# Reading the Interface Between a Nanobody and a HigA-Family Antidote Protein

The target is an addiction module antidote protein of the HigA family, from unclassified Stenotrophomonas.

Target sequence: MSNVTSLLPVRPGTFLVEKYMVPMGISIDELATDLRVSPALVADIIAGRKGVSAETAMRLGRYFRTTYQFWFQMQLDYDMHDARIKYADSVDRIEPMEGRKVPPSADVLRFRR

Starting nanobody, the first parent sequence: QVQLQESGGGLVQAGGSLRLTCALSERISDRSTLGWFRQPPGKEREFVASLLLIIDKAHYTDSVKGRFTISRDNAENTLYLQMNSLKTEDTAVYYCAAGGLVSVPRPEKYDYWGQGTQVTVSS

Modelled complex:
């Protein structure tokens, strides 16, 4: 499925092009028509200028007969990898919380009456 | 429309190197695919390498992997094919081509072609 030889998640746009569009001969215009979206959106996703939204993931999953979550999970995996590269040092400076309790919600207690 | 012109071909001994150049007459969309094909003597045109611009990925036929490198200079509107460790079976007319997003290695999916440059590899 994904190329994990480099231990890097695959961008959804790269996966879409290499595993579906190119082997199946599907152009950007044809995909946009069939997904009922603009060609610009398809091109932006493929180029990595935009991520796959949950809505776009549903459209891709419907069209290619994957689960709706398949494309969105791939986007999540990529975003988390990218974020780790960019922000690990600053995030590591946050001390994990200890010993605090979450108080019960006042709204929930009212509804139980 | 875009016009393509190859150069850099010639006669070279086996084991040698050549760098082919393809000049494009205008800037090309990042939705494009640029490719190199070759036609050996008495054979049909065959796929060599492609560069899918929108994902910035190169693809190669198995017989040239590790020996040939496709690359592009956006500022000069130029596509290159660096050919190293040349073999006699690499003798062919080499063509550059441009098209939209296409399935590698389908020559019928490329809309624009150069006129070709001869590469001859002698033993």
């Amino acid at each position: 499925m994904s190329n994990v030889t480099s231990l890097l998640p695959v961008r959804p746009g790269t996966f879409l092009v290499e595993k579906y569009m190119v082997p199946m001969g599907i152009s950007i215009d044809e995909l946009a028509t069939d997904l009922r979206v603009s060609p610009a959106l398809v091109a932006d996703i493929i180029a990595g200028r935009k991520g796959v939204s949950a809505e776009t993931a549903m459209r891709l999953g419907r069209y290619f007969r994957t689960t709706y979550q398949f494309w969105f999970q791939m986007q999540l995996d990529y975003d988390m990898h990218d974020a780790r590269i960019k922000y690990a040092d600053s995030v590591d400076r946050i001390e994990p919380m200890e010993g605090r309790k979450v108080p019960p919600s006042a709204d929930v207690l009212r509804f139980r009456r | 429309q875009v016009q393509l012109q190859e150069s850099g071909g010639g006669l070279v001994q086996a084991g040698g190197s050549l760098r082919l150049t393809c000049a494009l007459s205008e800037r090309i969309s990042d939705r494009s695919t640029l490719g190199w094909f070759r036609q050996p003597p008495g054979k049909e045109r065959e796929f060599v390498a492609s560069l899918l611009l929108i994902i910035d990925k190169a693809h190669y036929t198995d017989s040239v992997k590790g020996r040939f490198t496709i690359s592009r200079d956006n500022a000069e509107n130029t596509l290159y094919l660096q050919m190293n460790s040349l073999k006699t079976e690499d003798t062919a007319v080499y063509y550059c081509a441009a098209g939209g997003l296409v399935s590698v290695p389908r020559p019928e999916k490329y809309d624009y072609w150069g006129q070709g440059t001869q590469v001859t590899v002698s033993s």

Every structure and every effect described here is computed, with binding judged from the modelled interface; nothing has been measured.

## Where CDR2 and CDR3 meet the helices

In what direction, if any, would Ile54Val/Leu101Lys, one mutation in CDR2 and one in CDR3, move binding to the target?

Downward, by prediction, so the parent sequence stays. In the parent, the binder's Ile54 rests against the target's Ala43, Ile46 and Ala47, while Leu101 touches Met21 and Ile28. The mutant's interface isn't modelled reliably enough to read new contacts. A charged lysine probably suits the greasy patch at Met21 and Ile28 poorly, but the two mutations can't be separated.

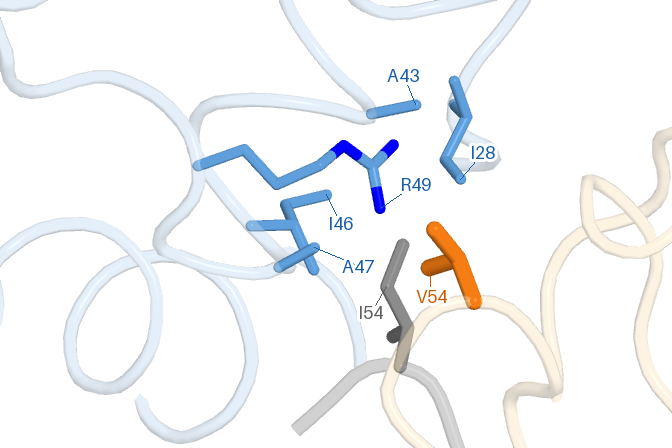
Close-up of Ile54Val, with the old side chain gray, the new one orange and target residues including Ala43, Ile46 and Ala47 blue. Here and below, any dashes link polar atoms that lie close in one sampled model; the description keeps to bonds found in a majority of the models.

Classify the Ile55Leu variant, a single mutation in CDR2, as affinity-enhancing, affinity-reducing, or neutral toward the target.

Neutral, according to the model, and the parent sequence is kept. Ile55 contacts the target's Val17, Glu18 and Ile46. Leu55 holds on to Val17 and Ile46 but loses Glu18. The likely reason is that leucine and isoleucine are equally greasy and similar in size, so the main hydrophobic contacts survive.

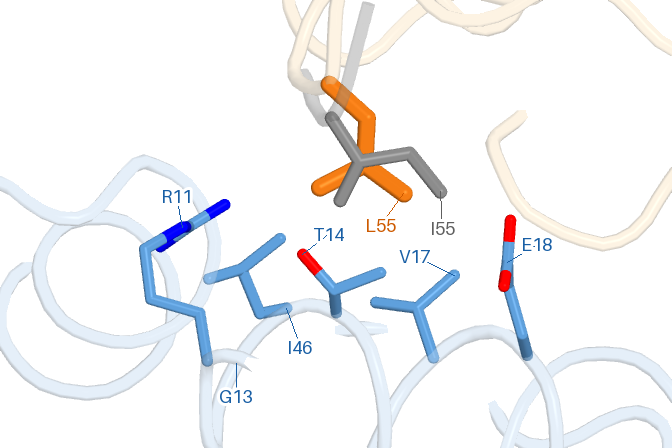
Close-up of Ile55Leu beside target residues including Val17, Glu18 and Ile46.

What's the verdict on Ile54Leu/Ile55Leu, which changes both neighbouring CDR2 residues?

Favourable: predicted binding improves, and both mutations carry forward into the new parent sequence. Leu54 keeps Ala43 and Ile46 but gives up Ala47. Leu55 keeps Val17 and Ile46 and exchanges Glu18 for Thr14. Elsewhere, the binder's His59 gains a hydrogen bond to the target's Glu18, which may contribute. Because Ile55Leu alone is neutral, the gain seems to need Ile54Leu, either by itself or in partnership.

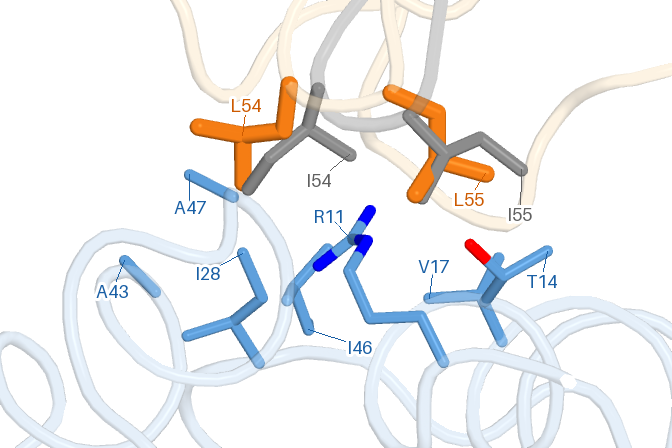
Close-up of Ile54Leu and Ile55Leu beside target residues including Thr14, Val17, Ala43 and Ile46.

## From CDR1 across to CDR3

Arg31Ile, a CDR1 mutation: keep or toss, binding-wise?

Toss; predicted binding worsens by a wide margin. Arg31 lies against the target's Ile28 and Ala43, and no dependable arrangement emerges for Ile31. Isoleucine is shorter and lacks arginine's positive charge, which may matter. Still, the parent's contacts here are hydrophobic ones, so they don't fully explain why a greasy replacement fares so badly.

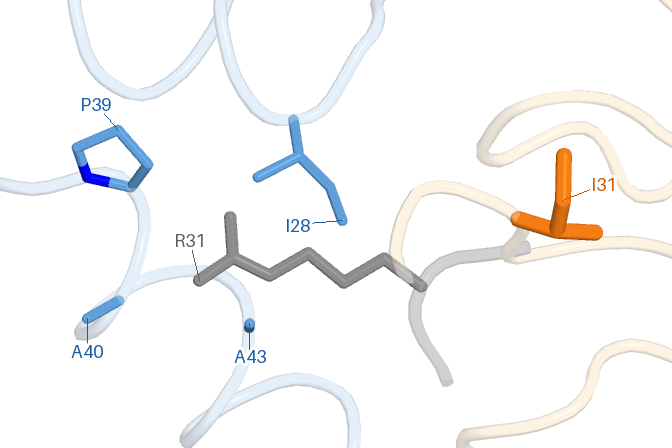
Close-up of Arg31Ile, laid onto the parent's modelled position, beside target residues including Ile28 and Ala43.

Classify the effect of Arg31Leu/Leu54Ile, spanning CDR1 and CDR2, on interface affinity: enhancing, neutral, or detrimental?

Detrimental, and strongly so in the prediction; the parent sequence is unchanged. Arg31 touches the target's Ile28 and Ala43, and Leu54 touches Ala43 and Ile46. Neither replacement has contacts that can be trusted. Loss of arginine's charge is a plausible contributor, in line with Arg31Ile, but this mutant can't say how much Leu54Ile adds.

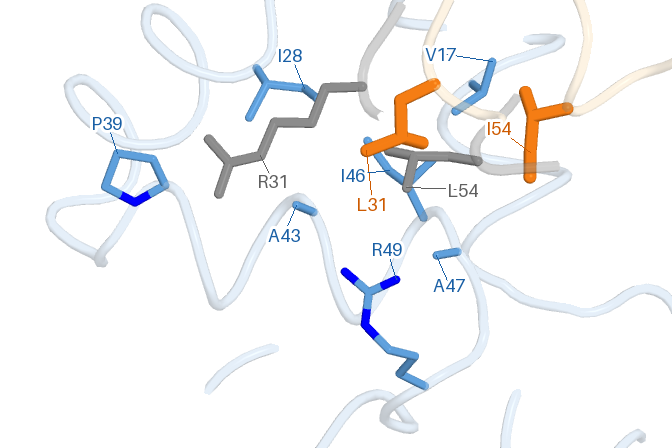
Close-up of Arg31Leu and Leu54Ile beside target residues including Ile28, Ala43 and Ile46.

Is the Leu101Ile/Val102Asn variant, with two adjacent CDR3 mutations, predicted to bind the target more strongly?

No, it appears comparable, and the parent sequence remains. Leu101 contacts the target's Val17, Met21 and Ile28; Ile101 keeps Val17 and Ile28 and trades Met21 for Ile46. Val102 touches Met21, Val22, Gly25, Ile26 and Ser27. Asn102 retains the last three, and its side chain hydrogen-bonds to the backbone of Gly25. That new polar contact may offset the lost packing, along with the lost hydrogen bond between His59 and the target's Glu18.

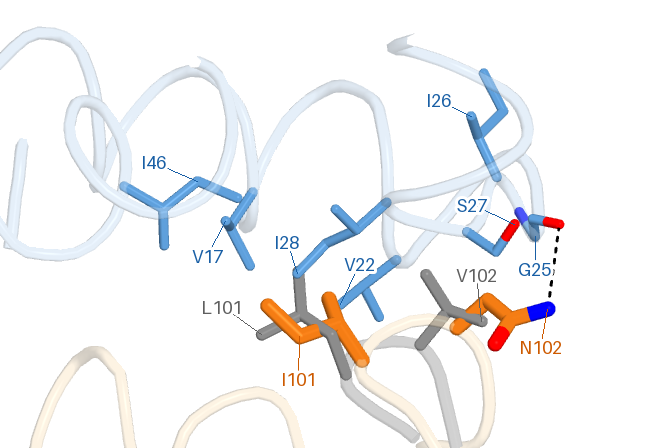
Close-up of Leu101Ile and Val102Asn beside target residues including Val17, Gly25, Ile26, Ser27 and Ile28.

In what direction, if any, does the model expect binding to move with Arg31Met/Arg106Ile, one mutation in CDR1 and the other in CDR3?

Sharply downward, so neither mutation is adopted. Arg31 sits on the target's Ile28 and Ala43, while the side chain of Arg106 hydrogen-bonds to the backbone of Val22 and Pro23. The mutant's own contacts can't be read with confidence. Isoleucine's side chain cannot form hydrogen bonds, and both mutations remove a positive charge, but the damage can't be divided between them.

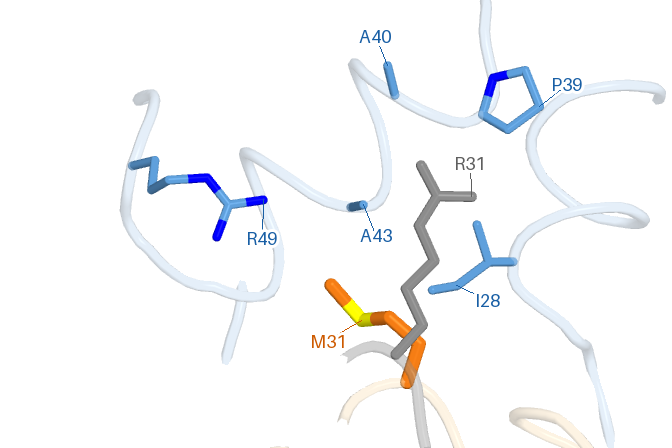
Close-up of Arg31Met beside target residues including Ile28, Pro39 and Ala43.

Would Asp30Ser, a lone CDR1 mutation, be classed as affinity-enhancing, affinity-reducing, or neutral toward the target?

Affinity-reducing, with a large predicted loss; the parent sequence stands. Asp30 forms a salt bridge with the target's Arg49. Serine is uncharged and cannot replace that attraction, which is the probable reason for the drop. The model settles on no trustworthy placement for Ser30.

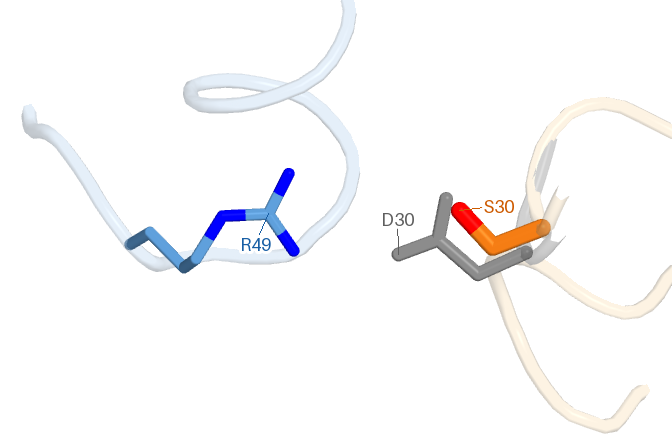
Close-up of Asp30Ser beside the target's Arg49.

What's the verdict on Val102Leu, a single mutation in CDR3?

Favourable, with better predicted binding, and Leu102 joins the parent sequence. The residue keeps its contacts with the target's Val22, Gly25, Ile26 and Ser27 but loses Met21. Two hydrogen bonds also vanish elsewhere: His59 to Glu18, and Arg106 to the backbone of Pro23. Leucine's extra bulk may fill this site better, though the contacts themselves don't account for the improvement.

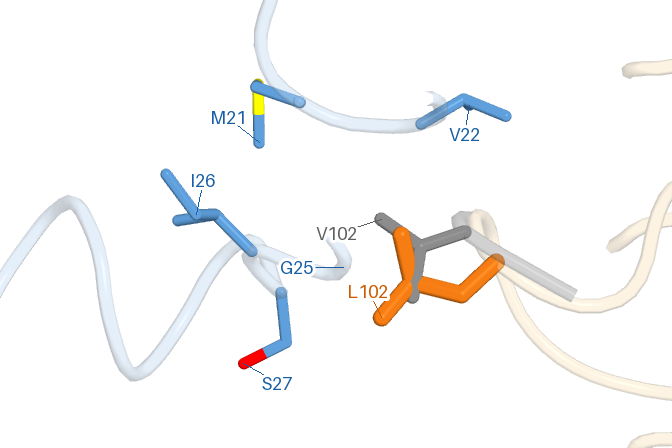
Close-up of Val102Leu beside the target's Met21, Val22, Gly25, Ile26 and Ser27.

## Along CDR2, from residue 54 to residue 59

Leu54Asn/Leu55Gln, two mutations side by side in CDR2: keep or toss, binding-wise?

Toss; the model expects far weaker binding. In the parent, Leu54 covers the target's Ala43 and Ile46, and Leu55 covers Thr14, Val17 and Ile46. Asparagine and glutamine are polar, so they probably make poor partners for this mostly hydrophobic surface. Their modelled positions are too uncertain to describe, and the pair doesn't reveal which mutation costs more.

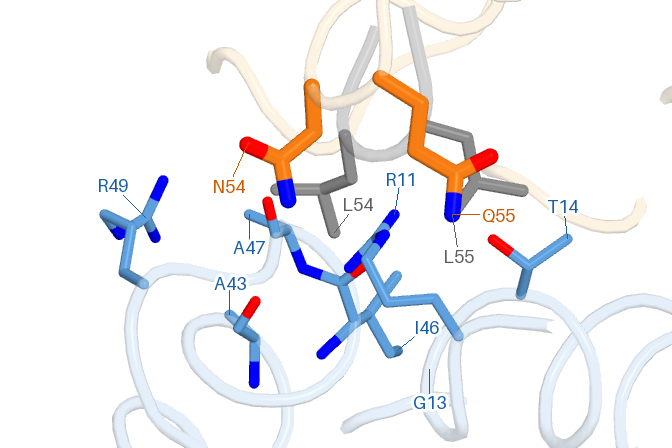
Close-up of Leu54Asn and Leu55Gln, laid onto the parent's modelled position, beside target residues including Thr14, Ala43 and Ile46.

How would Leu54Lys/Leu55Arg, at the same two CDR2 positions, affect interface affinity: enhancing, neutral, or detrimental?

Detrimental, again by a large predicted margin, and the parent sequence keeps both leucines. Those leucines supply greasy contacts with the target's Ala43, Val17 and Ile46, plus Thr14. Placing two positive charges there is likely unfavourable. No reliable new contacts appear, and the share belonging to each mutation is unknown.

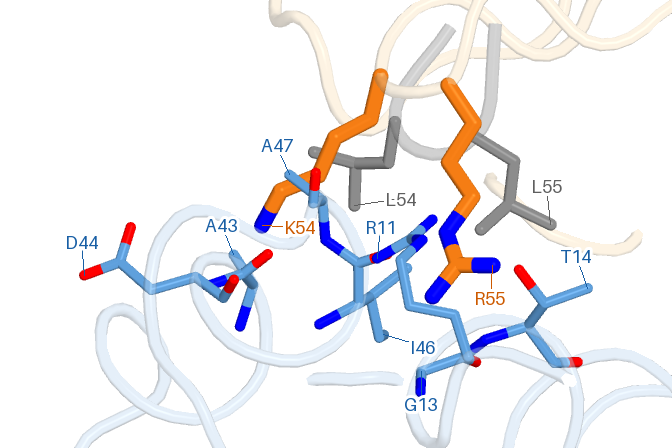
Close-up of Leu54Lys and Leu55Arg, laid onto the parent's modelled position, beside target residues including Thr14, Ala43 and Ile46.

Is the Lys57Tyr/His59Arg variant, mutated further along CDR2, predicted to bind the target more strongly?

No, it appears to bind much more weakly, and the parent sequence is retained. Lys57 lies against the target's Glu18 and forms a salt bridge with it; His59 only grazes the same residue. Tyrosine has no positive charge to pair with Glu18, a likely part of the loss. Why Arg59 doesn't make up for it is unclear, since the mutant's interface is poorly resolved.

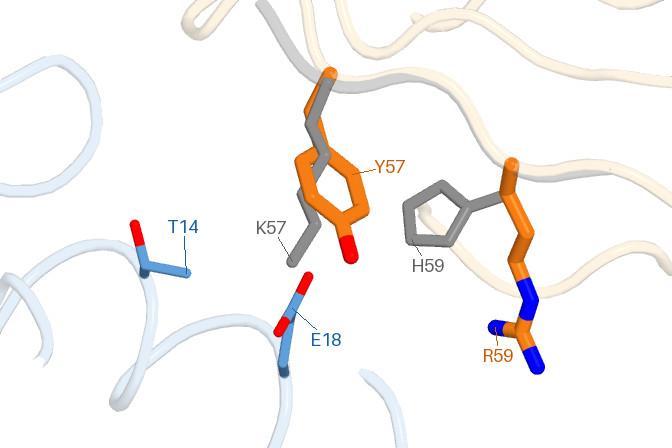
Close-up of Lys57Tyr and His59Arg, laid onto the parent's modelled position, beside the target's Thr14 and Glu18.

## All three loops together

In what direction, if any, would Arg31His/Leu101Ala, in CDR1 and CDR3, shift predicted binding?

Downward, and steeply; both mutations are left out. Arg31 touches the target's Ile28 and Ala43, while Leu101 reaches Val17, Met21 and Ile28. Alanine is much smaller than leucine and probably leaves some of that hydrophobic surface uncovered. Since no firm contacts can be assigned to either new residue, the separate effect of His31 stays unknown.

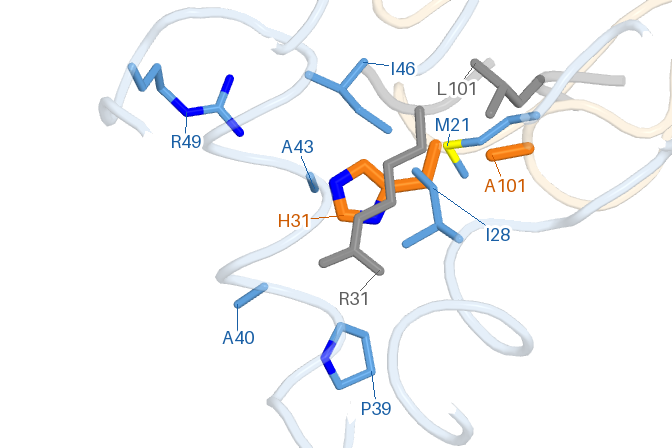
Close-up of Arg31His and Leu101Ala beside target residues including Met21, Ile28 and Ala43.

Classify Asp30Glu/Leu52Ile, with one mutation in CDR1 and one in CDR2, as affinity-enhancing, affinity-reducing, or neutral.

Affinity-enhancing, the model predicts, and both mutations enter the parent sequence. Glu30 preserves the salt bridge with the target's Arg49, as expected from its matching negative charge. Leu52 makes only slight contact with Val17, and Ile52 makes none that lasts. His59 regains its hydrogen bond to Glu18, while Arg31 loses Ala43. These changes don't show which mutation brings the gain.

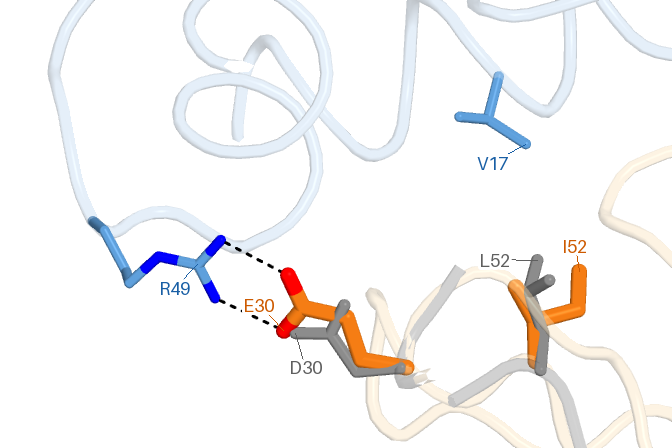
Close-up of Asp30Glu and Leu52Ile beside the target's Val17 and Arg49.

What's the verdict on Leu54Gln/His59Asn, both in CDR2?

Unfavourable, with much weaker predicted binding, so the parent sequence stays put. Leu54 contacts the target's Ala43 and Ile46, and His59 hydrogen-bonds to Glu18. Polar glutamine is probably a poor match for the hydrophobic pair, but Asn59 may also contribute. The model offers no dependable view of the contacts either one makes.

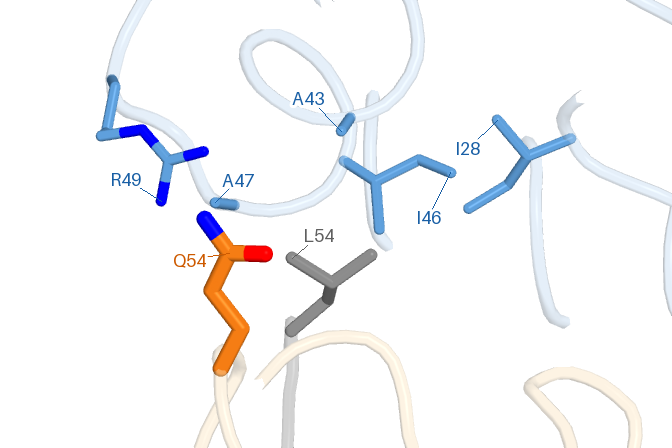
Close-up of Leu54Gln, laid onto the parent's modelled position, beside target residues including Ala43, Ile46 and Ala47.

Leu101Val/Leu102Ile, adjacent mutations in CDR3: keep or toss, binding-wise?

Either; predicted binding is about the same, and the parent sequence is left as it is. Val101 keeps the target's Val17 and Ile28 but drops Met21. Ile102 picks up Met21, keeps Gly25, Ile26 and Ser27, and drops Val22. Arg31 also gains Pro39, and the side chain of Arg106 gains hydrogen bonds to the backbone of Val22 and Pro23. Greasy residues replace greasy residues, which probably explains the small effect.

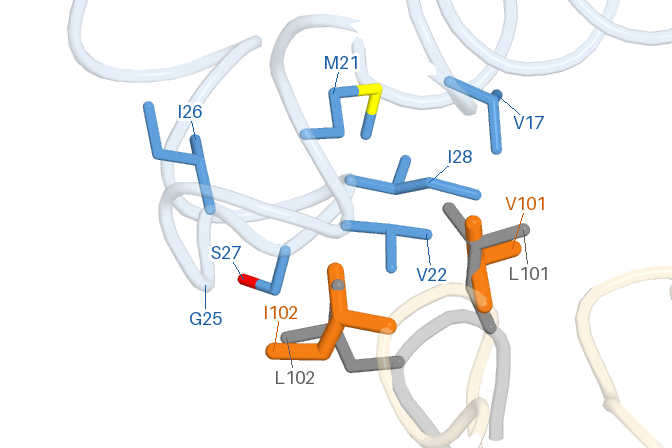
Close-up of Leu101Val and Leu102Ile beside target residues including Val17, Met21, Gly25, Ile26 and Ile28.

Does the model rate Leu54Asn/Leu55Val, a CDR2 double mutation, as enhancing, neutral, or detrimental to interface affinity?

Detrimental, with a large predicted loss; neither mutation is carried forward. Leu54 meets the target's Ala43 and Ile46, and Leu55 meets Thr14, Val17 and Ile46. Val55 is still hydrophobic, so polar Asn54 is the likelier culprit, though this pair can't prove it. The new contacts remain unresolved.

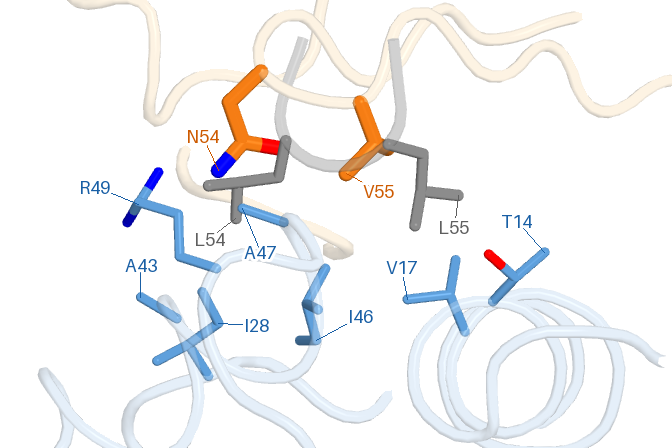
Close-up of Leu54Asn and Leu55Val beside target residues including Thr14, Val17, Ala43 and Ile46.

Is the Leu54Lys variant, mutated only at this CDR2 position, predicted to bind the target more strongly?

No, it appears to bind far more weakly, and Leu54 stays in the parent sequence. With nothing else altered, the loss belongs to this mutation. Leucine's contacts are the target's Ala43 and Ile46, both hydrophobic, and a charged lysine is probably ill suited to them. Its own placement is too uncertain to interpret.

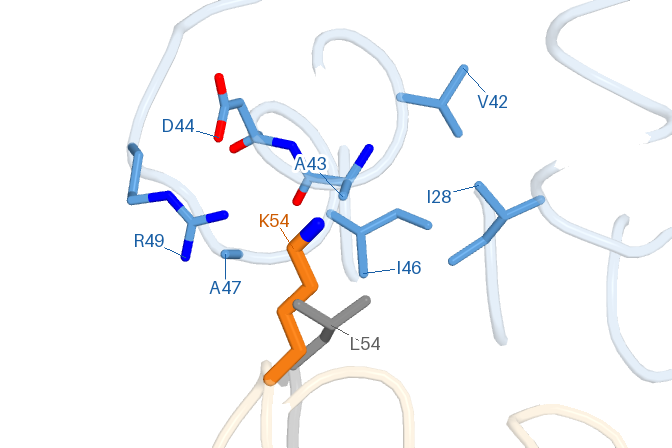
Close-up of Leu54Lys, laid onto the parent's modelled position, beside target residues including Ala43, Asp44 and Ile46.

In what direction, if any, would Glu30Lys/Leu102Thr, in CDR1 and CDR3, move predicted binding?

Strongly downward, and the parent sequence is kept. Glu30's salt bridge with the target's Arg49 disappears, and Lys30 has no lasting contact; two positive charges would be expected to repel. Thr102 touches Met21, Val22 and Gly25 but loses Ile26 and Ser27. Either mutation could contribute to the loss.

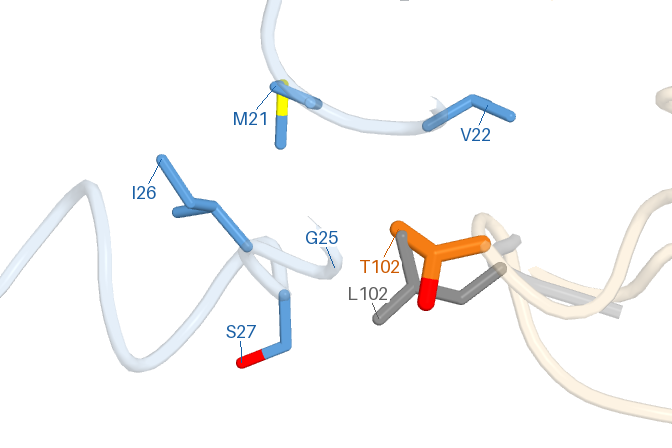
Close-up of Leu102Thr beside the target's Met21, Val22, Gly25, Ile26 and Ser27.

## What this target wants from a binder

The best design overall carries Asp30Glu, Leu52Ile, Ile54Leu, Ile55Leu and Val102Leu. It is predicted to bind far better than the starting nanobody, with moderate confidence in its modelled interface.

Final sequence: QVQLQESGGGLVQAGGSLRLTCALSERISERSTLGWFRQPPGKEREFVASLILLLDKAHYTDSVKGRFTISRDNAENTLYLQMNSLKTEDTAVYYCAAGGLLSVPRPEKYDYWGQGTQVTVSS

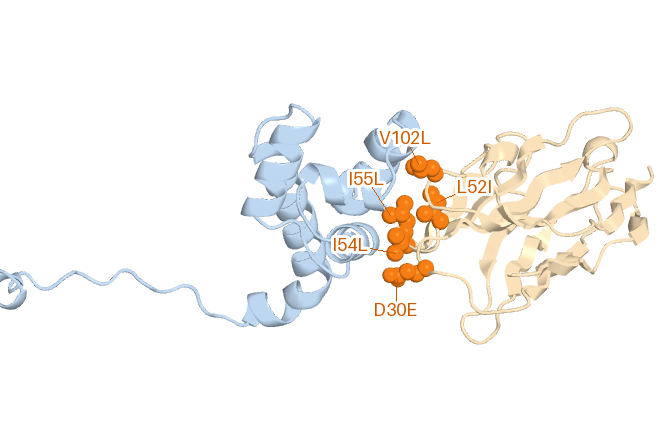
The whole final complex, with the target pale blue, the binder pale orange and the side chains that differ from the start shown as orange spheres.

The predictions favor an acidic residue at position 30, facing the target's Arg49. Aspartate and glutamate both keep the salt bridge, serine alone is very costly, and lysine appears in a much weaker double mutant. Position 31 favors arginine: isoleucine alone is strongly detrimental, and leucine, methionine and histidine all occur in failing pairs.

Position 54 favors leucine against the target's Ala43 and Ile46. Lysine alone is very damaging, and the mutants with asparagine or glutamine there also fare badly. At position 55, leucine and isoleucine are interchangeable when swapped alone; polar or charged residues are best avoided, although they were tried only alongside changes at 54. Lys57 and His59 are worth keeping near Glu18, but the evidence comes from paired mutations.

In CDR3, position 101 favors a medium-sized hydrophobic residue over Val17 and Ile28. Isoleucine and valine appear in neutral pairs, while lysine and alanine appear in weaker ones. Leucine is the best-supported choice at 102, next to Gly25, Ile26 and Ser27; isoleucine and asparagine occur in neutral pairs, threonine in a much weaker one. Arg106 is a cautious keep, since its only replacement came together with a change at Arg31. The benefit of Ile52 is likewise unproven apart from Glu30.